User: Which surface of the target, a YopX family protein from Brevibacillus, does this nanobody cover?

Target: MLEIKFQLWDEIRKQMWTWEQLIALESNTGRKQFLYQAIVGPPKKRILRIYTGLKDRNGMEIYEGDIVPLVGLPITPEEIKAVVVYDTTKGRFLLSPVNCYLQNAGSGSWTGFDLQQAKFGKGVIGNIYENPDLLQVGGK

Starting nanobody: QVQLQESGGGLVQPGGSLRLSCAASGDVDSIDDVGWYRQSPGKQRELVATIAGGVVTFHVYSVKGRFTISRENAKNAWYLQMNSLKPEDTGVYYCHAVTDDAEESWGQGTQVTVSS

Predicted starting complex, target first:
Amino acid sequence: MLEIKFQLWDEIRKQMWTWEQLIALESNTGRKQFLYQAIVGPPKKRILRIYTGLKDRNGMEIYEGDIVPLVGLPITPEEIKAVVVYDTTKGRFLLSPVNCYLQNAGSGSWTGFDLQQAKFGKGVIGNIYENPDLLQVGGK
Amino acid sequence: QVQLQESGGGLVQPGGSLRLSCAASGDVDSIDDVGWYRQSPGKQRELVATIAGGVVTFHVYSVKGRFTISRENAKNAWYLQMNSLKPEDTGVYYCHAVTDDAEESWGQGTQVTVSS
């Protein structure tokens, strides 16, 4: 059974809402307050993050927009950071290295590695919403 | 439109307590969540706590365990209970509401001063 879960980034308050918090809201209010706003509200106010169905080596659930380190790549001996993205042209999640992520943003088509590569590194180290500093490539 | 009015600020000694109130009027049924912010002298306004749906709360690390946000549904009022107050908690505290259409409303602020 596919496990369907979300997290929600609140751009107004710079606050991440967990799935458990979203379920608590729906159970107690009888209204789809935050999910409804993510669907029909003004753009970039409340952003849904889809659970990929995969956990990292530490058992942490991997969500769209998570940042994971990659290891063992042939073209670089050092650990690089990648963003979890959904590629609409391939219909699947990918791990897009930060430099590729920054170049491809908004296109819906991403350059990256298979999501399964997330199992071989340290695991999730942050996300693009709470940790935008992880997207910096240089010291500028 | 939603109008907000804060009250309950004042002068208190370190270790003391205050309870801030935020009363809402206008289209109060449209409110999704309320947050308390504070602005310390010489700093930018910062989030302190959020309550959504009257039950789901968030508190920033610096106030966790000392401050509690809550709602009284029958009176369209929100509260910030502030215990174990420290001088660094000094500032103007603002109530902030976000509606189901993502419209924002701010109160005028209430002064909290923590000093000997």

Advisor: It covers a hydrophobic patch formed by target Trp17 and Leu25, along with Ile12, Gln15 and the positively charged Arg13 and Arg46. Numbering is sequential along each chain, with no antibody scheme. All structures and binding effects here are computed rather than measured, and may be mistaken. Each step is compared with the reference, the best design so far.

User: Does Asp33→Trp + Phe58→Tyr give the binder better affinity than the starting design has?

Advisor: No, predicted affinity is far poorer. Binder Asp33 in CDR1 forms salt bridges with target Arg13 and Arg46, while Phe58 in CDR2 rests against target Gln15. The variant has no reliable pose. Losing the salt bridges is a plausible cause, but neither replacement is tested alone.

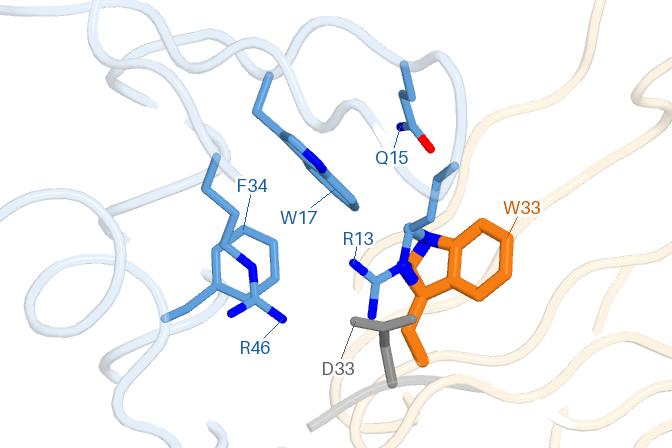
Asp33→Trp is shown with the old side chain gray, the new one orange, and target residues, including Arg13 and Arg46, blue. In every panel, a dashed line is a polar contact in that particular model; the description keeps to bonds found in a majority of the models.

User: Would Gly35→Gln be expected to raise or lower binding?

Advisor: Lower it sharply, most likely. Binder Gly35 in CDR1 just grazes target Arg13, and the variant cannot be placed with confidence. There may be no room for a long side chain.

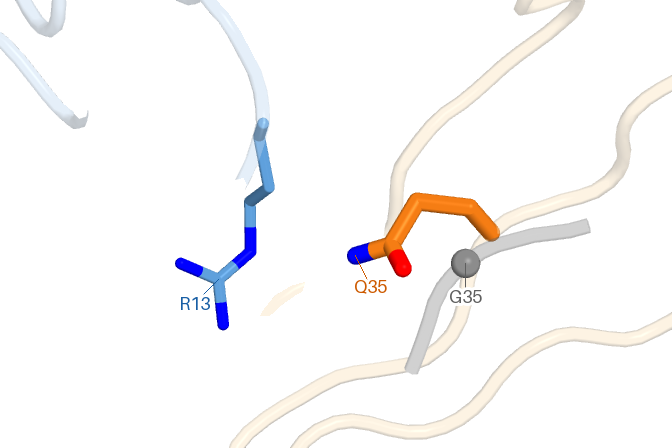
Gly35→Gln is shown beside target Arg13.

User: Describe the change in predicted affinity from Ile31→Leu.

Advisor: Predicted affinity falls. Binder Ile31 in CDR1 has no stable target contact, and the variant's pose is uncertain, so the contacts do not explain the loss.

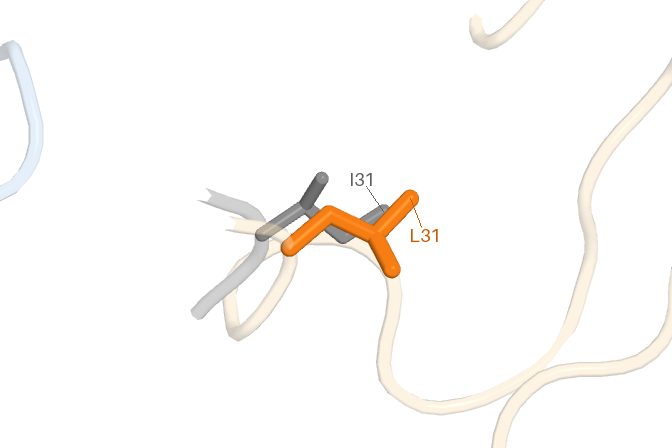
Ile31→Leu is shown with no target residue close enough to draw.

User: Does Gly54→Asp give better affinity than the reference has?

Advisor: Yes, predicted affinity is better, and this becomes the reference. Neither residue at this CDR2 position contacts the target steadily. Elsewhere, binder Ile31 gains a backbone hydrogen bond to target Lys32, and binder Asp32 gains a salt bridge to that lysine and packing against target Phe34. Binder Thr50 and Val56 lose contact with target Trp17, and Val56 also with Gln21. The benefit seems indirect, perhaps a shift in how the binder sits.

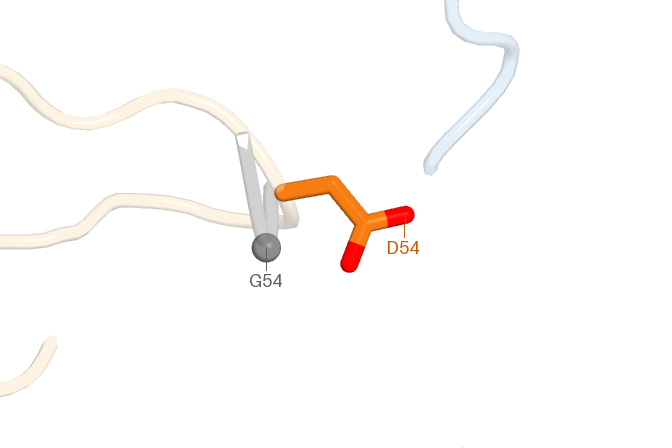
Gly54→Asp is shown with no target residue within drawing range.

User: Would Ile31→Gln + Gly53→Trp raise or lower binding?

Advisor: It is expected to lower it greatly. Binder Ile31 bonds to target Lys32 through the backbone, and Gly53 in CDR2 brushes target Leu25. No dependable pose emerges. Tryptophan may crowd the interface, though either replacement could be responsible.

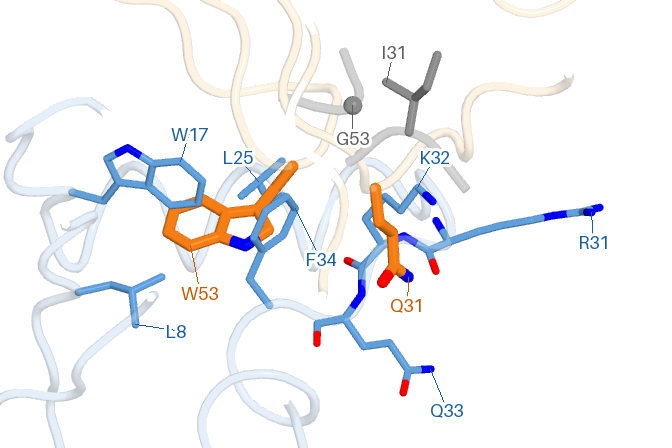
Ile31→Gln + Gly53→Trp is laid onto the earlier design's pose, near target Leu25, Lys32 and Phe34.

User: How does predicted affinity change with Ala52→Leu + Phe58→Asp?

Advisor: It falls. In CDR2, Leu52 keeps alanine's contacts with target Trp17 and Phe34 and adds Leu25, but Asp58 loses the packing on target Gln15. Some contacts form elsewhere, while CDR1 loses its bonds to target Lys32. The losses may outweigh the added packing.

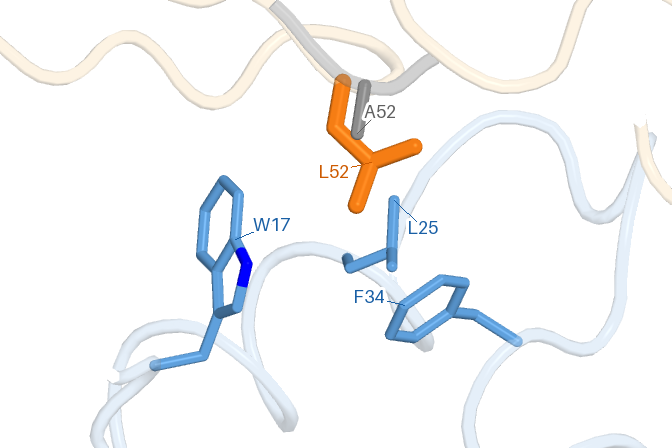
Ala52→Leu is shown with target Trp17, Leu25 and Phe34.

User: Does Ala52→Phe + His96→Tyr improve affinity?

Advisor: No, computed affinity is much poorer, with no trustworthy pose. Binder Ala52 sits against target Trp17 and Phe34, and His96 in CDR3 hydrogen-bonds to target Arg13. The larger side chains could disrupt either site.

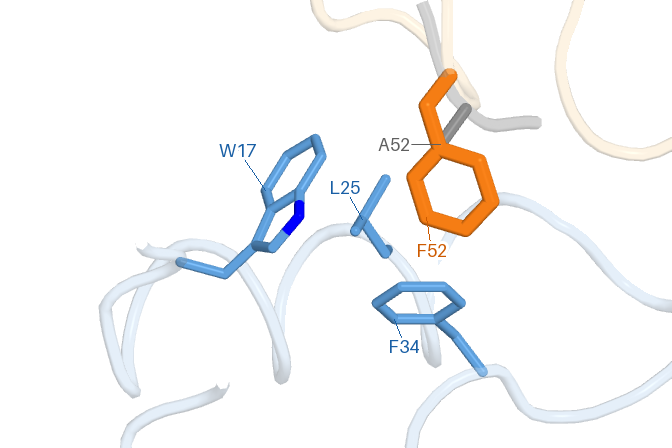
Ala52→Phe is shown with target Trp17, Leu25 and Phe34.

User: Would Asp32→Phe + Glu104→Ile be expected to raise or lower binding?

Advisor: Raise it, most likely, and both replacements enter the reference. Binder position 32 trades salt bridges with target Lys32 and Arg46 for a ring lying against target Trp17, Phe34, Gln37 and Arg46. Ile104 in CDR3 touches target Ile12, as glutamate does. Binder Asp33 loses its bridge to Arg46, but binder Thr99 and Asp100 gain backbone hydrogen bonds to that arginine. Burying a ring may be worth more than salt bridges that compete with water.

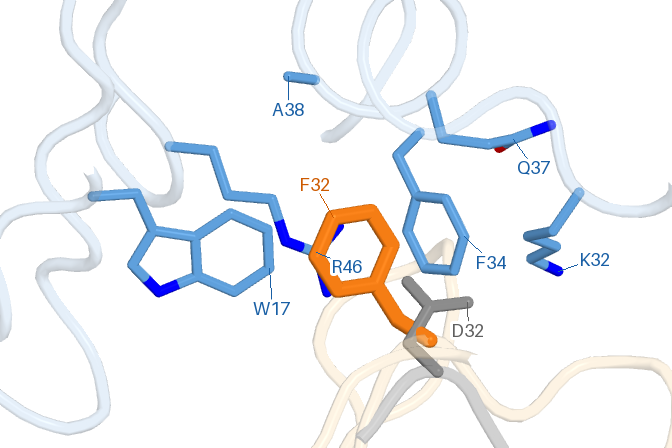
Asp32→Phe is shown with target Trp17, Phe34, Gln37 and Arg46.

User: Describe the predicted effect of Phe32→Asp + Phe58→Asp.

Advisor: Predicted affinity falls steeply, and the pose is unresolved. The binder gives up one ring by target Phe34 and another against target Gln15. Small, charged aspartates probably cannot replace that packing.

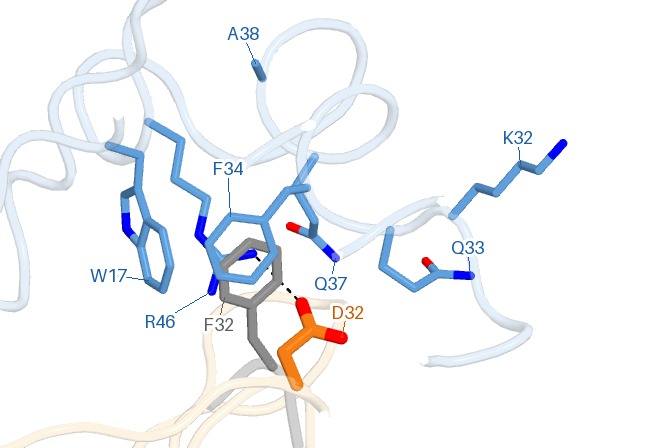
Phe32→Asp is shown with target Trp17, Lys32, Phe34 and Arg46.

User: Does Asp100→Gln + Asp101→Trp give better affinity than the reference has?

Advisor: No, far poorer predicted affinity. In CDR3, Gln100 keeps the contact with target Gln37 and the backbone bond to Arg46, but loses aspartate's salt bridge to target Lys32. Binder Asp101 only skims target Pro42, and tryptophan adds just glancing contacts. Removing negative charges beside a basic surface may be the cost.

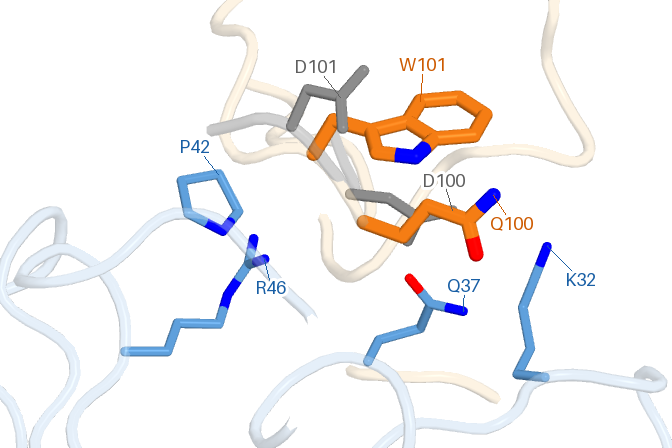
Asp100→Gln + Asp101→Trp is shown with target Lys32, Gln37, Pro42 and Arg46.

User: Would Phe32→Asp alone raise or lower binding?

Advisor: It is predicted to lower it greatly. Binder Asp32 regains salt bridges with target Lys32 and Arg46, but the ring's broad packing goes, as do the CDR3 backbone bonds to Arg46. Because binder Ile104 stays, this isolates the value of Phe32: packing apparently suits this spot better than charge pairing.

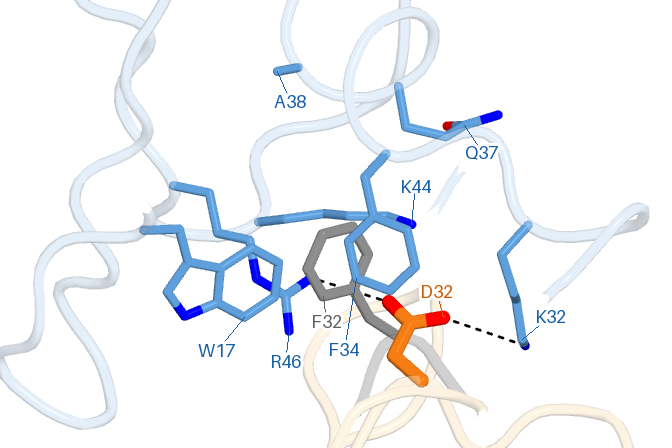
Phe32→Asp is shown with target Lys32, Phe34, Gln37 and Arg46.

User: What happens to predicted affinity with Ser30→Gln + Asp54→Ser?

Advisor: It falls. Position 30 in CDR1 grazes target Lys32 either way, while binder position 54 loses a faint contact with target Thr29. In the binder's framework, Leu47 leaves target Gln15 and Tyr37 gains a hydrogen bond to target Arg13. These shifts offer no clear explanation.

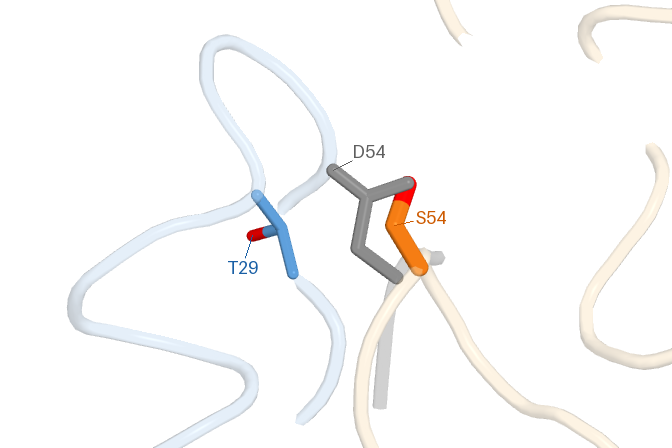
Asp54→Ser is shown beside target Thr29.

User: Does Gly35→Lys + Val98→Gln improve affinity?

Advisor: No, modelled affinity is far poorer, and no pose is convincing. Lysine would put bulk and positive charge near target Arg13, while glutamine makes a nonpolar CDR3 contact with target Ile12 polar. Either could hurt.

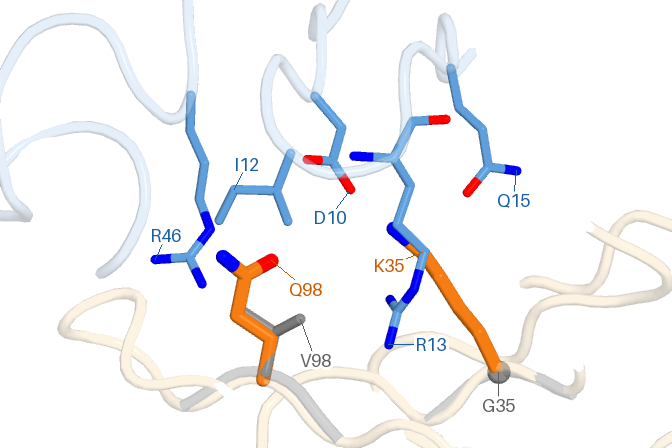
Gly35→Lys + Val98→Gln is laid onto the earlier design's pose, near target Ile12 and Arg13.

User: Would Gly35→Tyr + Thr50→Leu be expected to raise or lower binding?

Advisor: Lower it substantially, most likely, with no reliable placement. Binder Thr50 in CDR2 lies against target Arg13 and hydrogen-bonds to Gln15, which leucine's side chain cannot do. Crowding at binder position 35 would also fit all the replacements tried there.

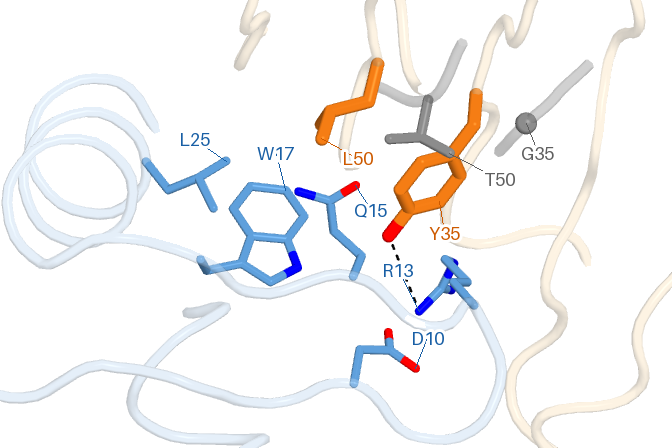
Gly35→Tyr + Thr50→Leu is shown with target Arg13, Gln15 and Trp17.

User: Describe the change in predicted affinity from Thr50→Arg + Ala52→Ser.

Advisor: It drops sharply, and the pose is uncertain. Arginine may lose threonine's bond to target Gln15 and repel Arg13, while serine brings a hydroxyl to where alanine meets the hydrophobic target residues Trp17, Leu25 and Phe34.

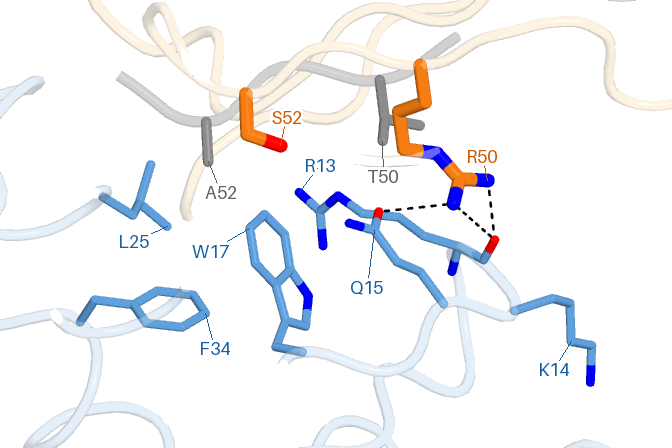
Thr50→Arg + Ala52→Ser is shown with target Arg13, Gln15, Trp17 and Leu25.

User: Does Ala52→Met + Phe58→Asn give better affinity than the reference has?

Advisor: Yes, better predicted affinity, and both replacements carry forward. Binder Met52 touches target Trp17 and Leu25 but gives up Phe34, and binder position 58 moves from target Gln15 to Trp17. Binder Thr50 also reaches Trp17, Phe32 adds target Ala38, and Asp54 gains a backbone hydrogen bond to target Asn28. Flexible methionine may help CDR2 settle around Trp17, but the credit belongs to the pair.

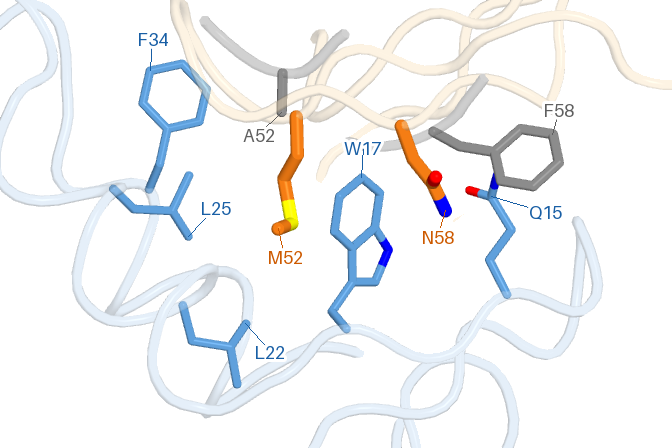
Ala52→Met + Phe58→Asn is shown with target Gln15, Trp17, Leu25 and Phe34.

User: Would Gly53→Leu + Ala102→Leu raise or lower binding?

Advisor: It is expected to lower it greatly, leaving no clear pose. Binder Gly53 lightly touches target Leu25, Asn28 and Phe34, and Ala102 in CDR3 rests on target Pro42 and Lys45. Either site may be too tight for leucine.

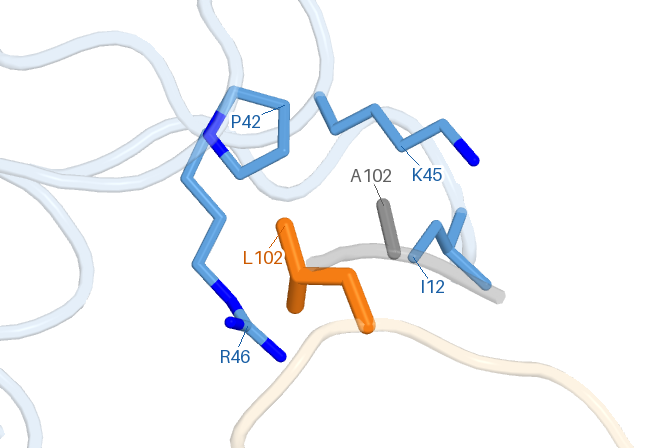
Ala102→Leu is shown with target Ile12, Pro42, Lys45 and Arg46.

User: Which design is best overall?

Advisor: The one carrying Asp32→Phe + Ala52→Met + Gly54→Asp + Phe58→Asn + Glu104→Ile. It is predicted to bind far better than the start, with a confidently modelled interface.

Final nanobody: QVQLQESGGGLVQPGGSLRLSCAASGDVDSIFDVGWYRQSPGKQRELVATIMGDVVTNHVYSVKGRFTISRENAKNAWYLQMNSLKPEDTGVYYCHAVTDDAEISWGQGTQVTVSS

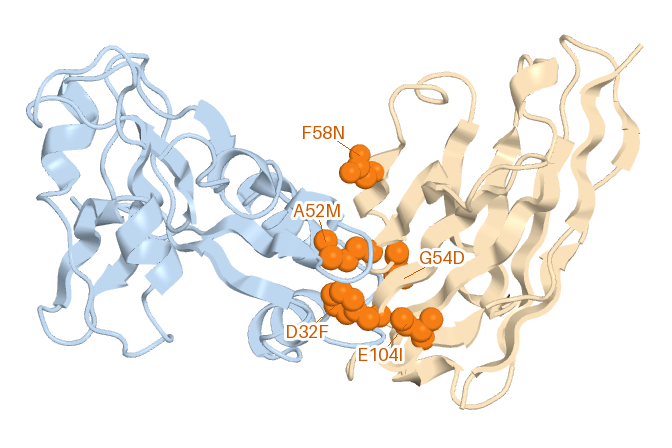
The whole final complex is shown with the target pale blue, the binder pale orange, and side chains that differ from the start as orange spheres.

User: What does this target want from a binder?

Advisor: The predictions favor hydrophobic packing supported by polar contacts. The clearest preference is phenylalanine at binder position 32, against target Phe34, Gln37, Ala38 and Arg46. Binder Met52 and Val56 cover target Trp17 and Leu25, with Asn58 alongside, and nonpolar Val98 and Ile104 cover target Ile12.

Binder aspartates at 33, 54 and 100 pair with target Arg13, Arg31 and Lys32, respectively, in the final model. Binder Thr50 supplies a hydrogen bond to target Gln15, as His96 does to target Arg13.

Avoid a large side chain at binder position 35, leucine at 31 and aspartate at 32. Bulk at 53, aspartate at 58 and removing the charge-paired aspartates also look unfavorable, though that evidence comes only from combined replacements.